Side-chain preferences at an antibody interface with ribosomal protein bL9

A lysine in a short loop between a strand and a helix was the most distinctive residue of the chosen site on large ribosomal subunit protein bL9, from an unclassified member of the Bacteroidota. In the starting antibody Fv, the heavy chain engaged its backbone while the light chain paired with its charge. All structures and outcomes described here were computed, with effects on binding inferred from modelled complexes rather than measured.

Target sequence: MKVILKQDIANLGFANDLIEVKSGYARNFLIPQGIAIQGTEQNIKILNEVLKQKSHKAEKIKNDAKAIAASLEAVSLKIGAKTGTSGKIFGSVNAMQIADALKEQANIEIDRKKIVVDGDNIKEVGEFIATVNLHREVKAEIKFEVVGE

Starting Fv: VH: QVQLQESGPGLVKPSETLSLTCTVSGGSMSGDPWSWIRQPPGKGLEWIGYIDFNGNAKYNPSLKSRVTISVDTAKNQFSLNLNSVTAADTAVYYCARGMVIIATPGGKPGLDDVWGQGTPVTVSS VL: DIVMTQSPLSLPVTPGEPASMSCRSSQSLVDSDGTNDLDWYLQKPGQSPQLLIYLASRRASGVSDRFSGSGSGTNFTLKISRVEAEDVGVYYCMQDLELPITFGPGTKVDIK

The two are predicted to dock like this:
Amino acid sequence: MKVILKQDIANLGFANDLIEVKSGYARNFLIPQGIAIQGTEQNIKILNEVLKQKSHKAEKIKNDAKAIAASLEAVSLKIGAKTGTSGKIFGSVNAMQIADALKEQANIEIDRKKIVVDGDNIKEVGEFIATVNLHREVKAEIKFEVVGE
Amino acid sequence: QVQLQESGPGLVKPSETLSLTCTVSGGSMSGDPWSWIRQPPGKGLEWIGYIDFNGNAKYNPSLKSRVTISVDTAKNQFSLNLNSVTAADTAVYYCARGMVIIATPGGKPGLDDVWGQGTPVTVSS
Amino acid sequence: DIVMTQSPLSLPVTPGEPASMSCRSSQSLVDSDGTNDLDWYLQKPGQSPQLLIYLASRRASGVSDRFSGSGSGTNFTLKISRVEAEDVGVYYCMQDLELPITFGPGTKVDIK
């Protein structure tokens, strides 16, 4: 009997897999528990439509994130900080400053919650990198320079 | 590879409970049903029952009033309790992985039959 | 319960020659998907049973192509094209169309 899994099961497969099992196993365990549904021709057609839609949506989301990452990696930002005579800075560089600089200097809007910067370890003027988590599989690096003001 | 091994006492007194454990090594218990089968001396095979990884069991109606099969996925084990035994329950007891997965999208036909070595149990005073 | 019968109960064989045995069920083993829920097992002397054939005609993993299964409904046949000495043992058919799962009485294959 062909069945379509409704959940991930080790040794059987992943949700939405079409697998073949003995009919007694499907009838006595898998179907009554809602772990699988019978792989009828109708249900296979429905499955194929679900897989097509999920594949297109997931690919579009990932490709959109890649385009934003390319834009971010082409940018070089300048962040102002108060400095003493030795080039050391007062305070820290945070994700909000980087997000504001992206909008002001590159016209790119990024949610500051997606920006990762180790601002407390930026102690002097110089060149640094922040990471933007755009997608589970897509990260970008933003180059920025801390300058005295 | 998945391997099965039965353990438990080889001698049980009449009217007592036979308790056996099957230990699964080399793989996960997920997905497959797990079976107990017995073979009286010089006779054929008798299916006792099977259990899935969620603890849902099915039993031979001839034994259903006396039998319990349970699973402990944390220990990778399943067990058999047979109450109120008589001499008729003397047999070699086998545990086995059910052969139920025929094909998956990964192209691995999953029909490896796996049985334990069997453990002889005698019911005697 | 579905009763399984086998013939012959004892089958003396000569190495190199073909052998054949049959299994019958008290009712059809055809499932709703058109498959026959009939398996064949071999139990060699002193060993646990091992699967040879499932769904009447499909060979299990690692089983020699000397073994073939056929049949449908209530009548099934297992054939060995060329018997080898290691084929000695008891051959059981089994149905899992309906619970309880039931086995035939076995065909004991011995060298003449």

Numbering runs sequentially along each chain. The lysine was target Lys22. Heavy-chain CDR-H3 lay along the strand leading to it, CDR-H1 met the target's Asn11 loop, and CDR-H2 covered the helical residues Asn28, Phe29 and Gln33. Each variant was built on the best design so far, called the template, and compared with it.

The first variant changed heavy-chain Pro105 to Lys and light-chain Asp96 to Asn. The proline had rested on target Asp17, and the aspartate had formed a salt bridge with target Lys22. Following these swaps, the Fv was predicted to bind more weakly, and both were discarded. The pose shifted: Lys105 only grazed target Leu18, Asn96 made backbone hydrogen bonds with target Arg27 and Asn28, and CDR-H1 lost its bonds to target Asn11. Removing a charge partner of Lys22 may have loosened the arrangement, as may losing the rigid proline.

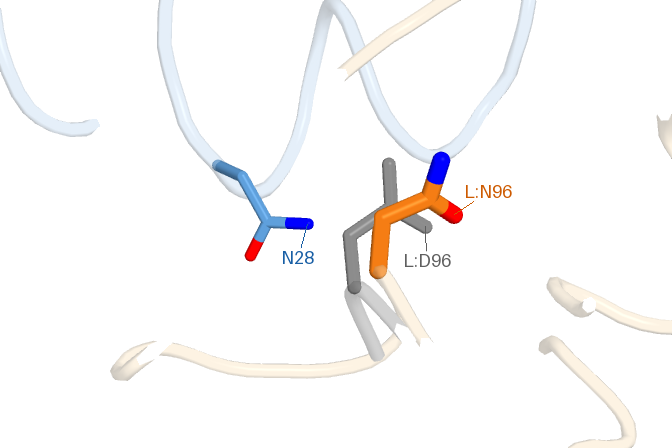
Light-chain Asp96 to Asn near target Asn28, with the old side chain gray, the new one orange and target residues blue. Dashes in these pictures mark polar contacts in a single prediction; the description keeps to bonds found in a majority of the models.

Next, heavy-chain Met29 to Ile was combined with Val100 to Pro. Met29 had scarcely reached target Asn11, whereas Val100 had bonded backbone to backbone with target Lys22 and packed against Tyr25. The pair was expected to weaken the complex greatly and was dropped. No reliable pose emerged. Proline lacks an amide hydrogen and restricts the backbone, so it plausibly disturbed the pairing of CDR-H3 with the target.

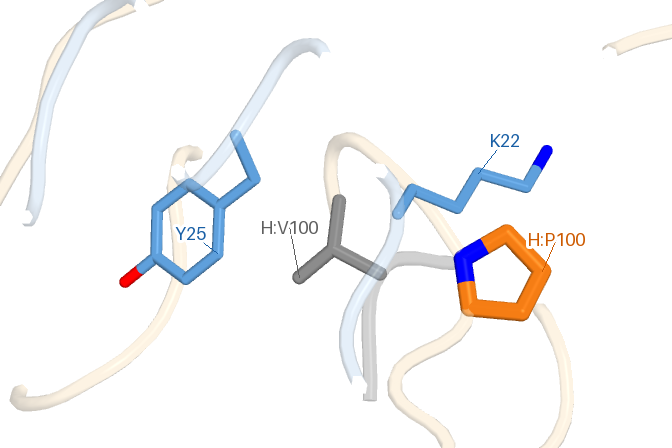
Heavy-chain Val100 to Pro, overlaid beside target Lys22 and Tyr25.

The third variant carried heavy-chain Ser30 to Asp, Pro33 to Gly and Ile102 to Val, with light-chain Arg58 to Lys. On the target, Ser30 had touched Ala10 and Asn11, Pro33 had met Tyr25, Ile102 had lain along Glu20 to Lys22, and Arg58 had paired with Glu20. For this set, the model expected binding to fall, and the template stood. The pose was uncertain. Glycine and valine both offered less packing surface, but no single swap could be blamed.

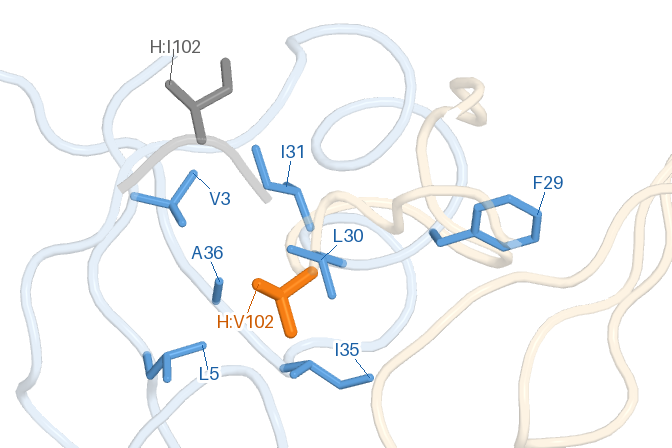
Heavy-chain Ile102 to Val in overlay, with target residues including Phe29, Leu30 and Ile35.

Heavy-chain Val100 to Trp and Ile101 to Phe altered the residues that had packed on target Tyr25 and Leu12, respectively. Against the template, this variant's predicted binding was judged far worse, and it was set aside. The model could not place it with confidence. Adjacent aromatic rings were probably too bulky where CDR-H3 ran close to the target backbone.

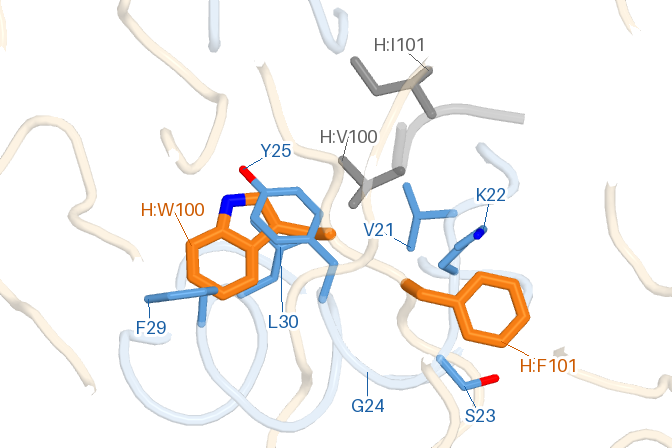
Heavy-chain Val100 to Trp and Ile101 to Phe, overlaid near target Lys22, Tyr25 and Phe29.

In CDR-H1, heavy-chain Gly31 to Ala accompanied Pro33 to Gly. Gly31 had hydrogen-bonded to target Tyr25 through its backbone, and Pro33 had packed on the same residue. With these swaps, the Fv was predicted to bind much more weakly, so neither was kept. No dependable pose was found. Adding a methyl group at one position and removing a ring at the other may have reshaped the loop around the tyrosine.

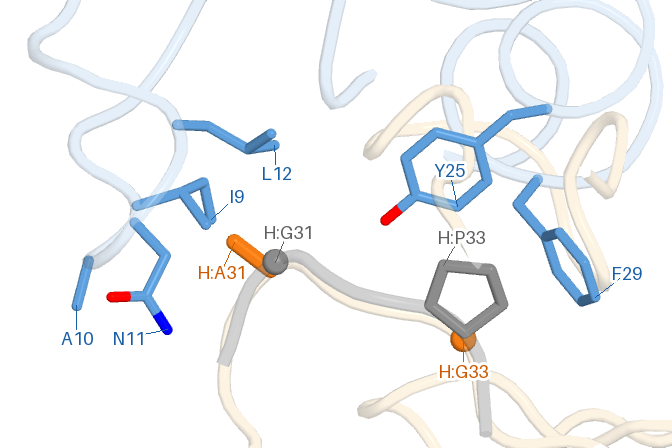
Heavy-chain Gly31 to Ala and Pro33 to Gly, overlaid near target Asn11, Tyr25 and Phe29.

The sixth variant changed heavy-chain Phe53 to Tyr and Lys58 to Tyr in CDR-H2. Phe53 had leaned on target Ile9, and Lys58 on target Asn28 and Phe29. These swaps were expected to weaken the complex and were not retained. The placement was again unreliable. A hydroxyl may have suited the nonpolar Ile9 poorly, or a stiff ring may have fitted less well than the flexible lysine.

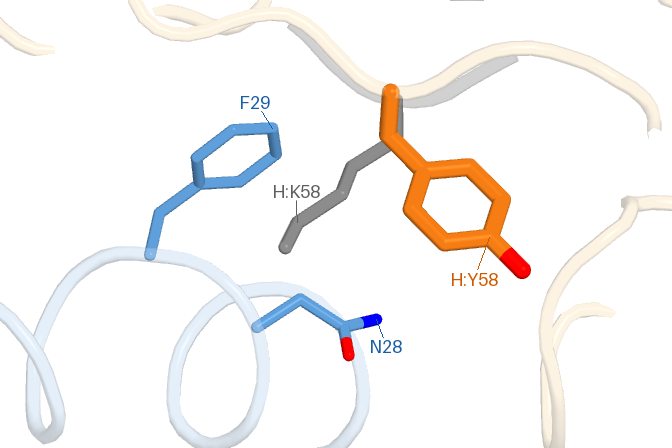
Heavy-chain Lys58 to Tyr, overlaid beside target Asn28 and Phe29.

Heavy-chain Pro105 to Gly was then paired with light-chain Arg58 to Ser, at positions that had contacted target Asp17 and Glu20. Here the model expected binding to fall sharply, and the template was unchanged. Without a trustworthy pose, the cause could only be inferred: serine could not replace the arginine's salt bridge, and glycine would have made CDR-H3 more flexible.

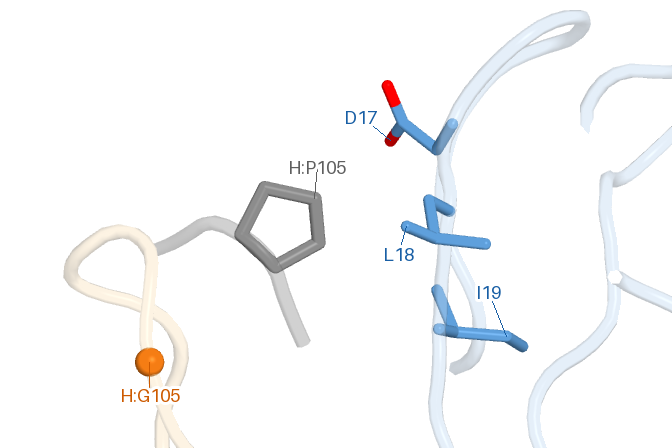
Heavy-chain Pro105 to Gly, overlaid near target Asp17, Leu18 and Ile19.

The eighth variant combined heavy-chain Ile102 to Lys with light-chain Asp31 to Tyr. Ile102 had packed along the target strand, while Asp31 had hydrogen-bonded to target Ser23 and formed a salt bridge with Arg27. Its computed binding was judged far worse than the template's, and it was abandoned. No pose was well defined. The swaps would have put a positive charge near target Lys22 and removed a negative one from Arg27, either of which could have been costly.

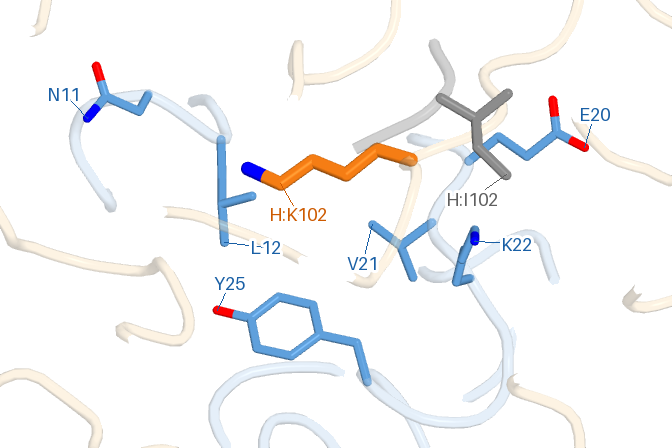
Heavy-chain Ile102 to Lys, overlaid near target Glu20, Val21 and Lys22.

Heavy-chain Asp32 to Tyr and Ala103 to Arg came next. Asp32 had only brushed target Asn11 and Tyr25, and Ala103 had bonded to target Glu20 through the backbone alone. Following these swaps, the Fv was predicted to bind more strongly, and it became the template. Tyr32 packed on Asn11, while Arg103 kept the backbone bond and added packing and a salt bridge with Glu20. Both apparently put underused side-chain positions to work, outweighing lost packing on target Met1 and Asn28.

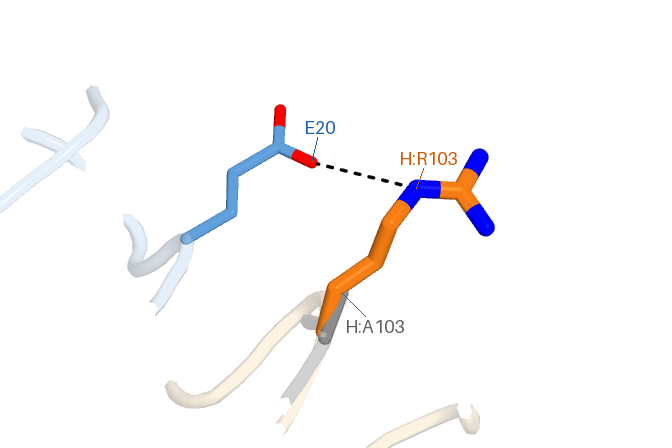
Heavy-chain Ala103 to Arg beside target Glu20.

The tenth variant joined heavy-chain Tyr50 to Arg with light-chain Asp31 to Gly, Asp39 to Leu and Asp96 to Gln. Tyr50 had contacted target Asn28 and Phe29, and the aspartates had paired with target Arg27 and Lys22. The set was expected to weaken the complex severely and was rejected. The model settled on no credible pose. Stripping the acidic partners from a basic patch was a likely cause, although the new arginine may have contributed.

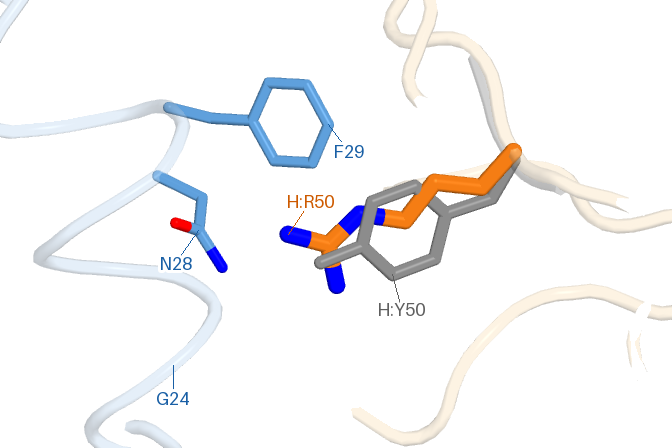
Heavy-chain Tyr50 to Arg, overlaid near target Gly24, Asn28 and Phe29.

Heavy-chain Asn56 to Val was tested with light-chain Met94 to Tyr. Asn56 had packed on target Phe29 and hydrogen-bonded to Gln33, whereas Met94 had made no consistent contact. For this pair, the model expected binding to rise, and both were carried forward. Val56 kept the Phe29 contact without the hydrogen bond, and Tyr94 just reached target Lys22. Packing on target Met1 and Asn28 returned, although the salt bridge of heavy-chain Arg103 lapsed. A nonpolar neighbor may have suited Phe29, but the contacts did not clearly explain the gain.

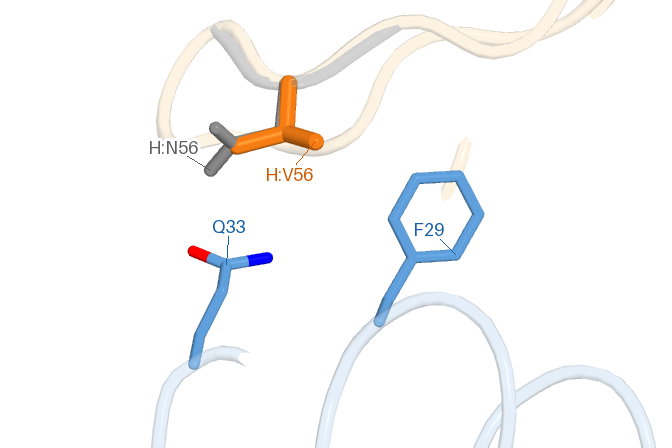
Heavy-chain Asn56 to Val, overlaid beside target Phe29 and Gln33.

The twelfth variant changed heavy-chain Tyr50 to Gln and Pro105 to Leu. Tyr50 had hydrogen-bonded to target Asn28 and packed on Phe29, and Pro105 by now touched both Asp17 and Ile19 of the target. Its predicted binding was judged worse, and the template remained. Gln50 retained only Phe29 and Leu105 only Asp17, while heavy-chain Lys58 slipped off Asn28. The original rings seemed to fit these surfaces more completely.

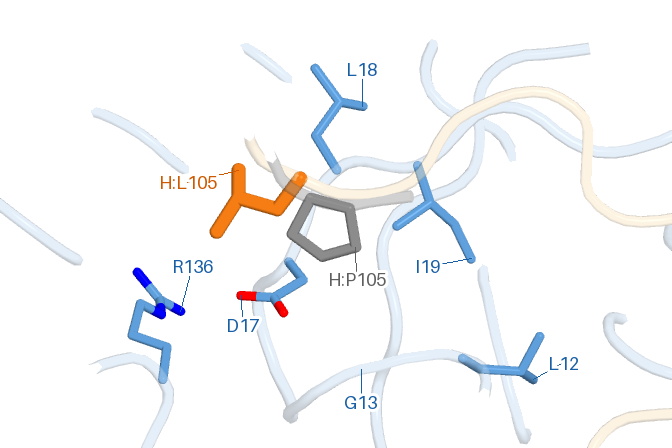
Heavy-chain Pro105 to Leu near target Asp17, Leu18 and Ile19.

Heavy-chain Gly26 to Leu was combined with Asn54 to Ile. Gly26 had skimmed target Asp118, Asp120 and Asn121, and Asn54 had hydrogen-bonded to target Gln33. After these swaps, the Fv was predicted to bind more weakly, and neither was adopted. Leu26 found no lasting contact, and Ile54 traded the hydrogen bond for packing on target Ile35. Heavy-chain Pro33 also left Phe29, and Lys58 left Asn28. With Asn56 already replaced, Gln33 may have been less able to spare a polar partner.

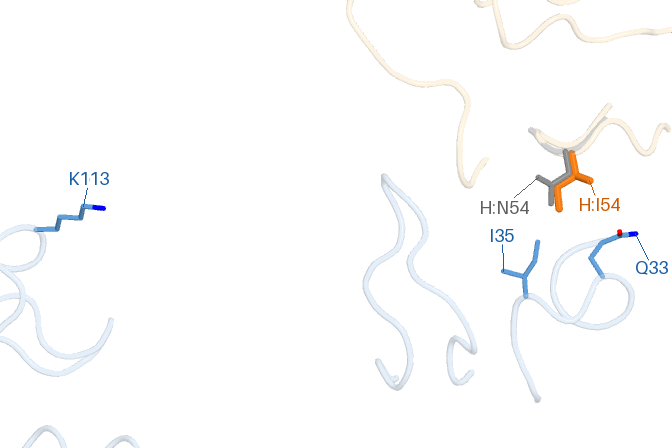
Heavy-chain Asn54 to Ile near target Gln33 and Ile35.

The fourteenth variant carried heavy-chain Ser28 to Lys, Ser30 to Asp, Tyr32 to His and Phe53 to Trp. The serines had made backbone hydrogen bonds with target Asn11, Ser30 had also touched Ala10, Tyr32 had packed on Asn11, and Phe53 on Ile9. Together the swaps were expected to strengthen the complex, and all were kept. Lys28, Asp30 and His32 preserved the Asn11 contacts, while Trp53 spanned target Ile9 and Ile35. Light-chain Asp31 regained its bond to target Ser23 as Asp33 lost its own. The larger ring plausibly covered the hydrophobic patch better, though its effect was not isolated. Asp30, also present in the third variant, was evidently tolerable in this setting.

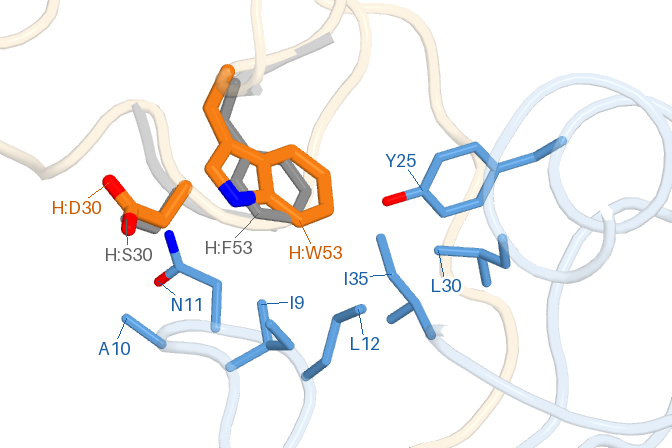
Heavy-chain Phe53 to Trp and Ser30 to Asp near target Ile9, Asn11 and Ile35.

This variant was the best overall, with a confidently modelled interface and predicted binding far better than at the start. It differed by heavy-chain Lys28, Asp30, His32, Trp53, Val56 and Arg103, and light-chain Tyr94.

Final Fv: VH: QVQLQESGPGLVKPSETLSLTCTVSGGKMDGHPWSWIRQPPGKGLEWIGYIDWNGVAKYNPSLKSRVTISVDTAKNQFSLNLNSVTAADTAVYYCARGMVIIRTPGGKPGLDDVWGQGTPVTVSS VL: DIVMTQSPLSLPVTPGEPASMSCRSSQSLVDSDGTNDLDWYLQKPGQSPQLLIYLASRRASGVSDRFSGSGSGTNFTLKISRVEAEDVGVYYCYQDLELPITFGPGTKVDIK

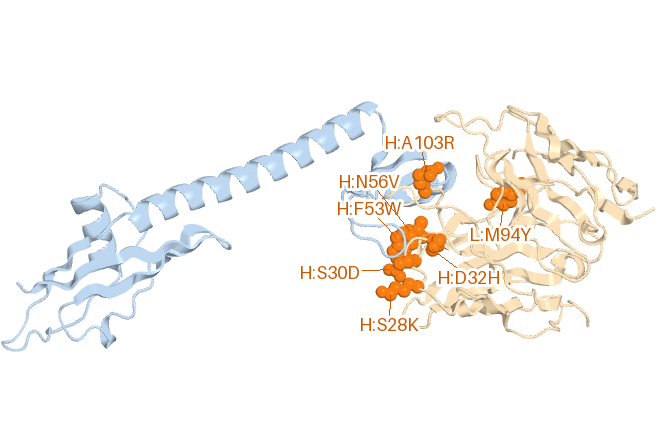
The final complex, with the target pale blue, the Fv pale orange and side chains differing from the start as orange spheres.

Taken together, the predictions favored a CDR-H3 paired backbone to backbone with target Glu20 and Lys22, using aliphatic heavy-chain Val100, Ile101 and Ile102, followed by Arg103 and a rigid Pro105. They favored complementary charges, with light-chain Asp39 and Asp96 at target Lys22, Asp31 at Arg27, and arginine near Glu20. In the heavy chain, the preferred designs kept Gly31 and Pro33 against target Tyr25, Tyr50 and Lys58 at Asn28 and Phe29, and polar Asp52 and Asn54 at Gln33. They also placed a ring at position 32 beside target Asn11, a small nonpolar residue at 56 beside Phe29, and tryptophan at 53 over Ile9 and Ile35. Because swaps always came in groups, these preferences remained inferences. The predictions disfavored removing the light-chain charges, putting proline, aromatic bulk or lysine into heavy-chain positions 100 to 102, and replacing the prolines that packed against the target.